Interviewer: The target is a zinc ribbon domain-containing protein from Pseudomonadota, with this sequence: MGSFVSFQCKFCRYEESSIGVGHGKTTSPFLALYRCQHCNTFGSTWIYENKIPRCSSCYDDALTLLPDDVRKVNCPKCGEPGVITPKEGSWE

The starting minibinder is: NKRLRFIYEDGLILARLIRRTLRKMKKGASPAFVREVYKKGMAFVRIIRRNIKANAKSDKKGVRLLRRILRVLERLLRRLAANQ

Folding the sequences together gives this model.
């Protein structure tokens, strides 16, 4: 099932309150978690077999894809240690 | 300039996802899934508009493609919002 995660940097004001990740009822498309190297944000993007993953905010393809269950990360804006936190809720 | 063509092709893929989502809403698609499709769709429309503005003088052919897909996506997103 799909889930949601959040991120709130404790050192700067950067946050993402809700990022959908994972699979719904079908195996395709699904949402992959990423860090965008161009705009320095966390987000998720739809993954299709023959589509280049692109940042949902800036369309750049310089993404670092992250495991859906990653927790310990660096803030993409300021570089300080942070945590991606599971949220309650699911999607299908 | 390949970038505008890639945006156009991704727009076609997104349009298919939105159409499929509209059909699934009759079967009780997850409201959270529908909101996520809408959120991603609106973000993509913003990407299209920025690229139309940035390339209006330098790539008229690519901009025409983007205007075409923009109209399609805006119509589909309005339908999605009306059913939420």
């Amino acid at each position: 099932m799909g889930s949601f995660v959040s991120f709130q940097c404790k050192f700067c004001r950067y946050e993402e309150s809700s990022i959908g990740v994972g699979h719904g009822k079908t195996t395709s498309p699904f949402l992959a978690l990423y860090r965008c190297q161009h705009c320095n944000t966390f987000g998720s993007t739809w993954i299709y077999e023959n589509k280049i993953p692109r940042c949902s905010s800036c369309y750049d393809d310089a993404l670092t894809l992250l495991p859906d269950d990653v927790r310990k990360v660096n803030c993409p804006k300021c570089g300080e240690p942070g945590v991606i936190t599971p949220k309650e809720g699911s999607w299908e | 300039n390949k970038r505008l063509r890639f945006i156009y092709e991704d727009g076609l893929i997104l349009a298919r996802l939105i159409r499929r989502t509209l059909r699934k809403m009759k079967k009780g698609a997850s409201p959270a899934f529908v909101r996520e499709v809408y959120k991603k769709g609106m973000a993509f429309v913003r990407i299209i508009r920025r690229n139309i503005k940035a390339n209006a003088k330098s790539d008229k052919k690519g901009v025409r493609l983007l205007r075409r897909i923009l109209r399609v996506l805006e119509r589909l997103l309005r339908r999605l919002a009306a059913n939420q």

Designer: Every structure and binding effect here is computed, not measured.

Interviewer: What does K40H, in the binder's second helix, do?

Designer: It is predicted to bind worse, so the starting design remains the current lead. K40 lies against the target's S44 and hydrogen bonds to it. Histidine touches target L31, S44 and W46, but bonds to S56 instead. Losing the S44 bond or the positive charge may outweigh the added contact.

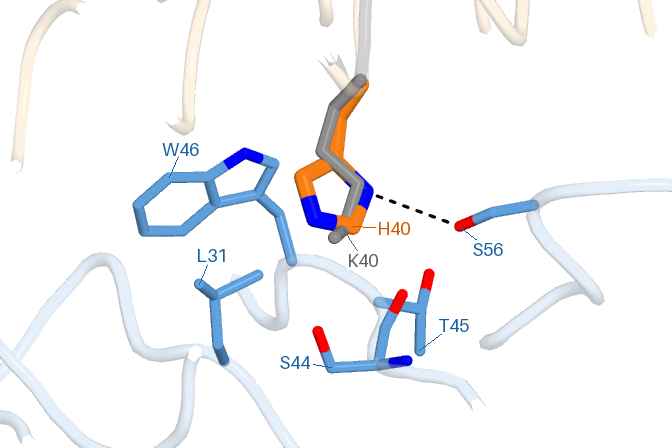
K40H, with the old side chain in gray, the new one in orange, and target L31, S44, W46 and S56 in blue. Only one of the repeated predictions is pictured each time, with dashes for its possible hydrogen bonds; the text follows the consensus of the predictions, so the two can differ.

Interviewer: And I47W, further along that helix?

Designer: That candidate is far less likely to bind, by the model. I47 rests against target S57 and Y59, and with tryptophan no reliable binding arrangement emerges. The large ring probably needs more room than this spot offers.

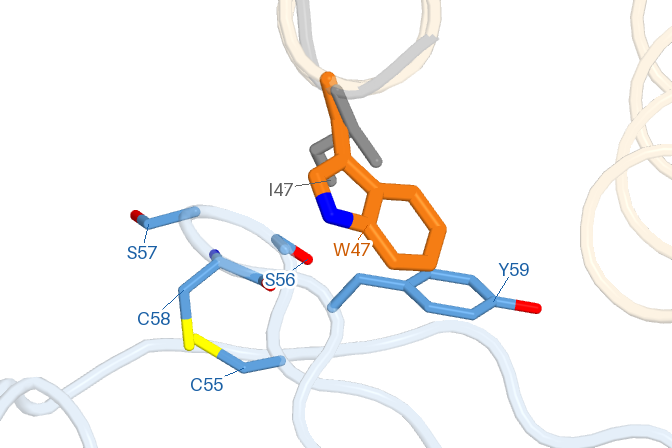
I47W overlaid on the earlier pose, beside target S56, S57 and Y59.

Interviewer: What about D10W in the first helix?

Designer: Predicted binding is much worse. D10 forms a salt bridge with target K51 and a hydrogen bond with target Y59. Tryptophan replaces its small, charged group with neutral bulk, which may be why the binder can no longer be placed with confidence.

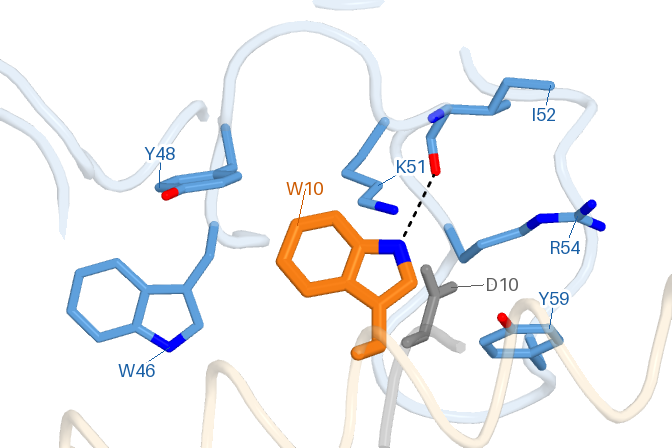
D10W with target Y48, K51, R54 and Y59.

Interviewer: How does K24E, also in the first helix, fare?

Designer: It is predicted to bind better and becomes the current lead. K24 only grazes target T26, and glutamate has no lasting target contact. Elsewhere, binder L17 gains contact with target P29, and binder A32 with target W91. The benefit may be indirect, since the new residue's own contacts don't explain it.

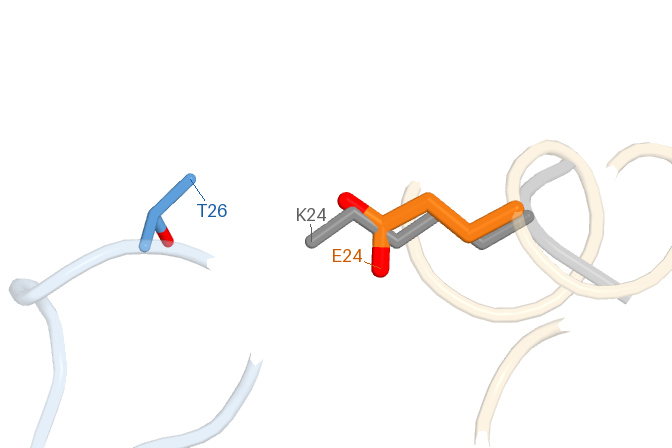
K24E near target T26.

Interviewer: What happens with E36N in the second helix?

Designer: The model makes binding far less likely. E36 leans against target L31, while the asparagine candidate has no dependable position on the target. Asparagine is both shorter and uncharged, and either difference could matter.

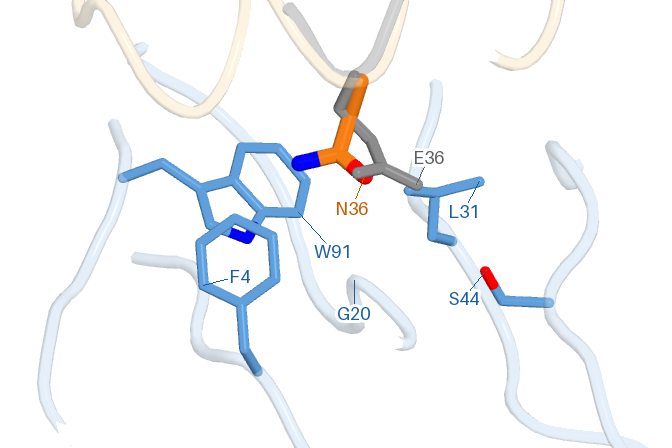
E36N superimposed on the earlier pose, with target F4, G20 and L31.

Interviewer: And F33V, a turn away?

Designer: This one is predicted to bind much worse. The F33 ring touches target G24, W46, W91 and E92. With valine the complex becomes uncertain, plausibly because a short, branched side chain cannot span both tryptophans.

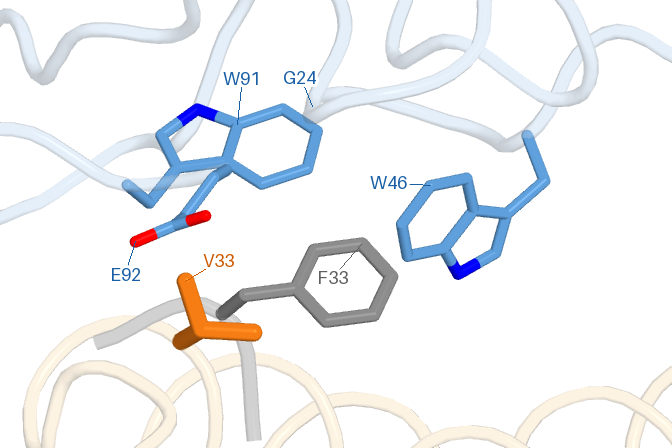
F33V among target G24, W46, W91 and E92.

Interviewer: What about F33Y together with L80I?

Designer: The pair is more likely to bind, by the model, and both join K24E in the current lead. Y33 keeps the contacts with target G24, W46 and W91 and trades E92 for H23. Binder position 80, in the third helix, has no persistent target contact before or after.

Binder E24 now meets target K25, binder S30 meets target W91, and binder E36 hydrogen bonds to the backbone of target G20. Tyrosine preserves the ring while adding a polar hydroxyl, which may suit this patch, but neither substitution appears alone, so neither can take the credit.

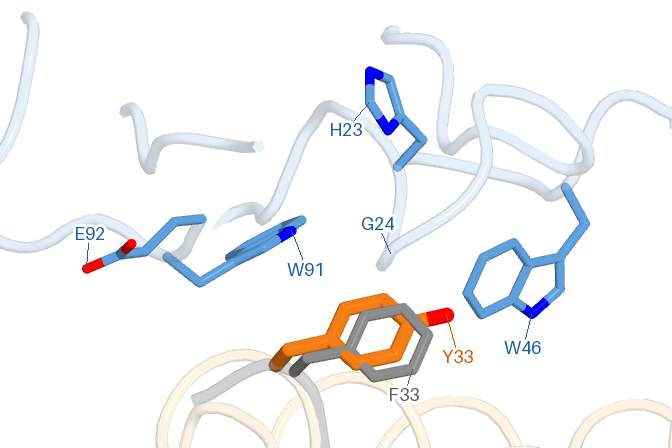
F33Y with target H23, G24, W46, W91 and E92.

Interviewer: How do L17M and K40N do together?

Designer: They are predicted to bind far worse than the current lead. Binder L17 sits against target P29 and W46, while binder K40 touches target L31 and hydrogen bonds to S44. The altered binder has no trustworthy placement. Asparagine may be too short, or methionine may fit poorly; the effects can't be separated.

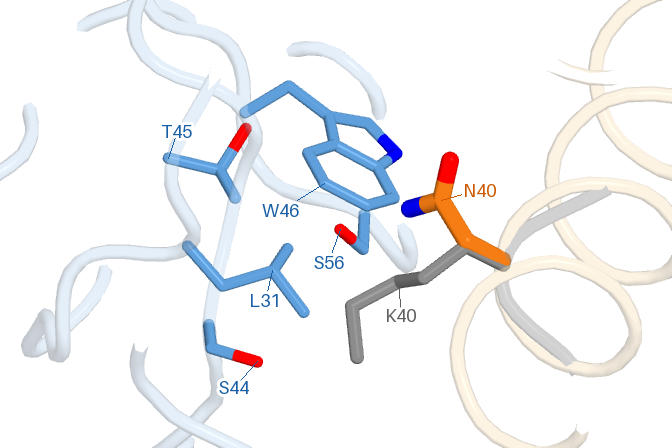
K40N laid over the earlier pose, near target L31, S44 and W46.

Interviewer: And L17H with F44V?

Designer: Binding becomes much less likely, by the model. L17 provides a nonpolar surface for target P29 and W46, as F44 does for target Y59. Making the first more polar and the second smaller leaves no convincing complex, and either change could be responsible.

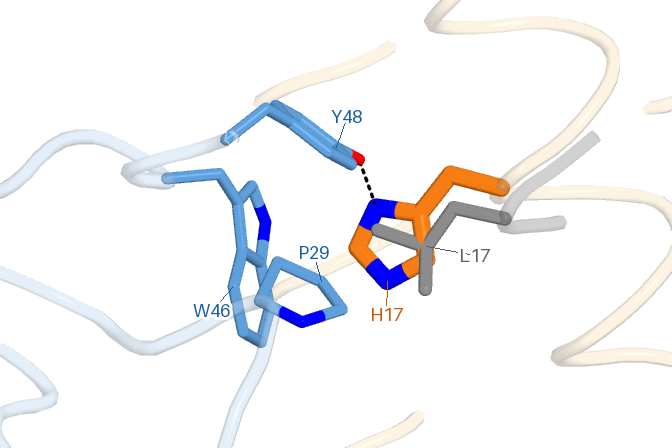
L17H beside target P29, W46 and Y48.

Interviewer: What does F44S do on its own?

Designer: It is predicted to bind far worse. Serine removes the second-helix ring that lies against target Y59, and the binder's position becomes uncertain. This suggests the spot needs a large nonpolar side chain, which also fits the candidate containing F44V.

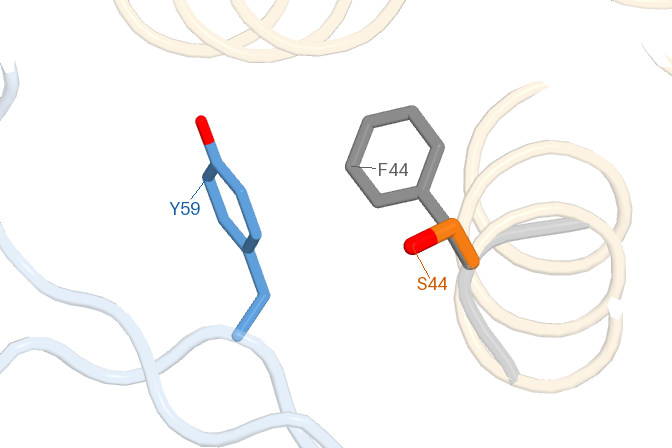
F44S overlaid on the earlier pose, next to target Y59.

Interviewer: What about E36N now that the current lead carries F33Y and L80I?

Designer: Again the candidate is far less likely to bind, by the model. Here E36 touches target G20 and L31 and accepts a hydrogen bond from the G20 backbone. Asparagine gives no reliable arrangement in either background, so the need for glutamate's reach or charge seems to persist.

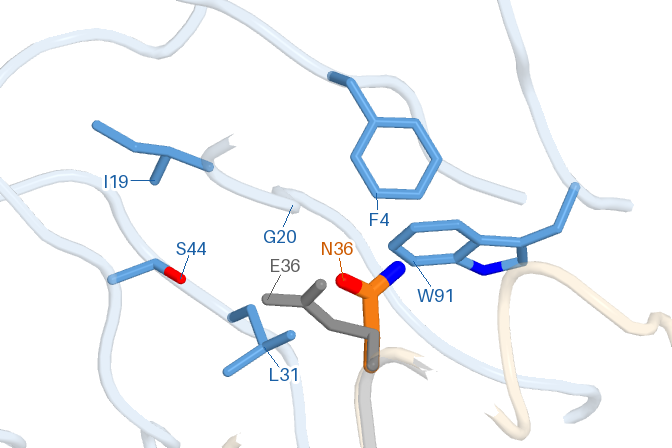
E36N placed on the earlier pose, with target I19, G20 and L31.

Interviewer: How does I13R, in the first helix, turn out?

Designer: Predicted binding is better, and the current lead takes it on. Arginine touches target Y48 and K51 just as isoleucine does, and binder I47 gains contact with target S56. Arginine's long carbon stem may supply the packing while its charged tip reaches water. No new salt bridge appears, and the contacts don't clearly explain the gain.

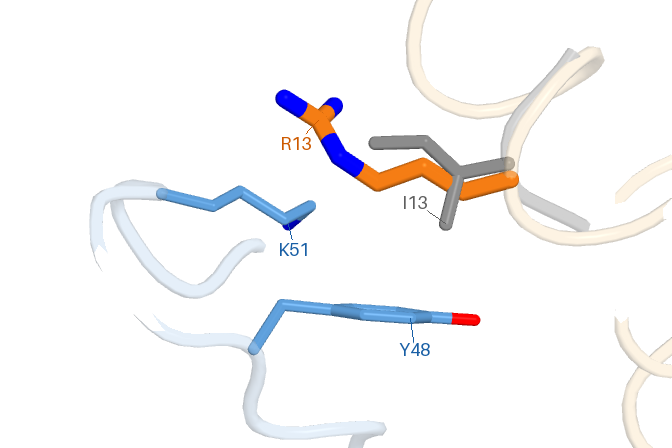
I13R alongside target Y48 and K51.

Interviewer: And E36G?

Designer: The model expects much worse binding. Glycine removes the side chain that reaches target G20 and L31, and no well-defined complex remains. It can also loosen a helix, but given the asparagine results, losing glutamate's interactions is the simpler inference.

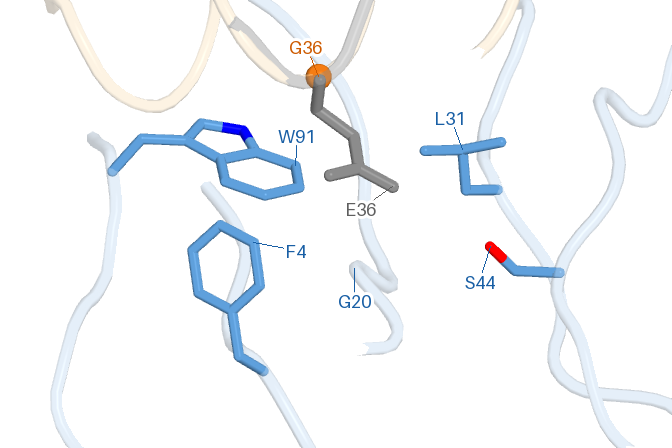
E36G superimposed on the earlier pose, near target F4, G20 and L31.

Interviewer: What comes of L17F?

Designer: It is far less likely to bind, by the model. Phenylalanine still touches leucine's partners, target P29 and W46. However, binder F6 loses contact with target Y59, and binder I47 with target S56. The bigger ring may shift the binder enough to disturb the other end of the interface.

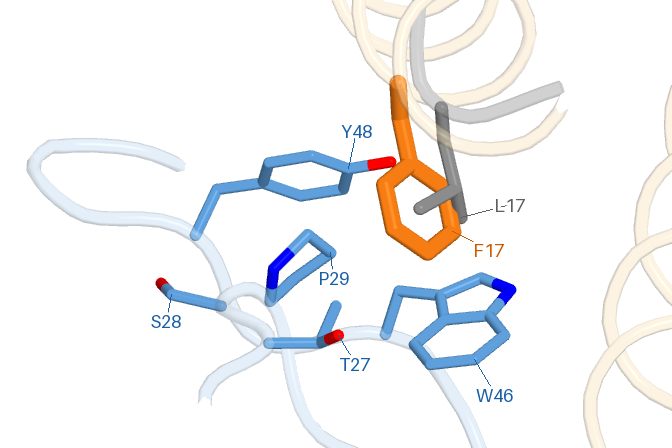
L17F with target S28, P29, W46 and Y48.

Interviewer: What about K40R?

Designer: That substitution is predicted to bind much worse. Arginine keeps lysine's contacts with target L31, S44 and W46, including the S44 hydrogen bond, and adds bonds to the S44 backbone and to S56. Binder A32 also gains contact with target W91. But binder E24, S30 and Y33 lose their contacts with target K25, W91 and W46, respectively. Accommodating the larger group may cost more than its extra bonds repay, so positive charge alone seems insufficient here.

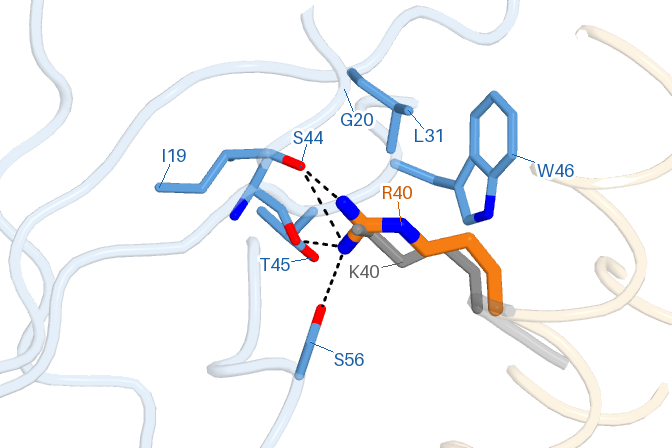
K40R among target L31, S44, W46 and S56.

Interviewer: And D10E?

Designer: By the model, binding is far less likely. Glutamate only brushes target Y48 and Y59, losing aspartate's salt bridge to K51 and hydrogen bond to Y59. Binder R3 and F6 stop resting against target Y59, and binder I7 loses its backbone hydrogen bond to it. Binder R13 also ends up near the like charge of target K51. One extra carbon apparently puts the acid out of position for this network.

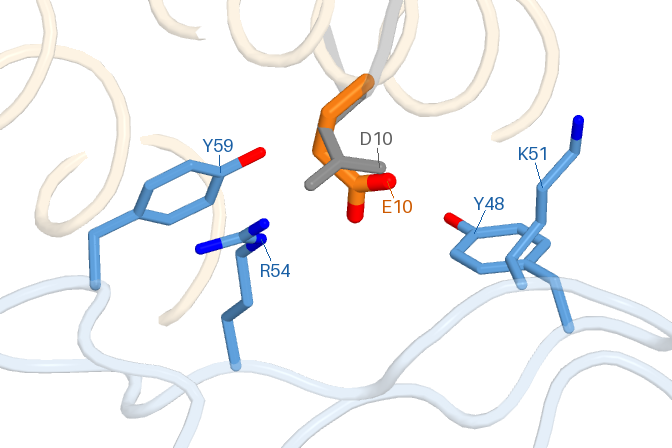
D10E beside target Y48, K51, R54 and Y59.

Interviewer: Which design is best overall?

Designer: The one carrying I13R, K24E, F33Y and L80I. It is predicted to bind far better than the start, with a confidently modelled interface.

Its sequence is: NKRLRFIYEDGLRLARLIRRTLREMKKGASPAYVREVYKKGMAFVRIIRRNIKANAKSDKKGVRLLRRILRVLERLLRRIAANQ

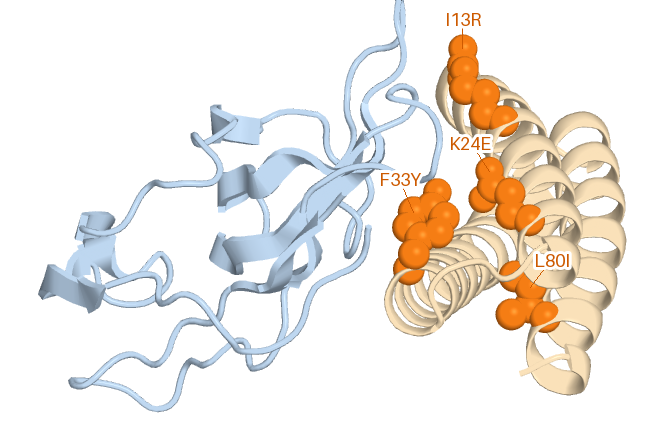
The final complex, with the target in pale blue, the binder in pale orange, and the I13R, K24E, F33Y and L80I side chains as orange spheres.

Interviewer: What does this target want from a binder?

Designer: The predictions favor two helices covering the patches around target Y59 and W46. Binder R3, F6, I7, D10, F44 and I47 surround Y59. Position 10 does best as aspartate, linking target K51 and Y59, position 44 as a large nonpolar ring, and position 47 as isoleucine rather than tryptophan.

Around target W46 and W91, they favor leucine at binder position 17 and an aromatic ring at 33. Nearby, they favor glutamate at 36 to reach target G20 and L31, and lysine at 40 to bond with target S44. Arginine at binder position 13 and glutamate at 24 also help, for less evident reasons.

They argue against shrinking binder positions 33, 36 or 44, or enlarging 10, 17 or 47. Even substitutions that preserve charge, such as D10E and K40R, can sharply weaken predicted binding, so each side chain seems to need a suitable length and shape as well as suitable chemistry.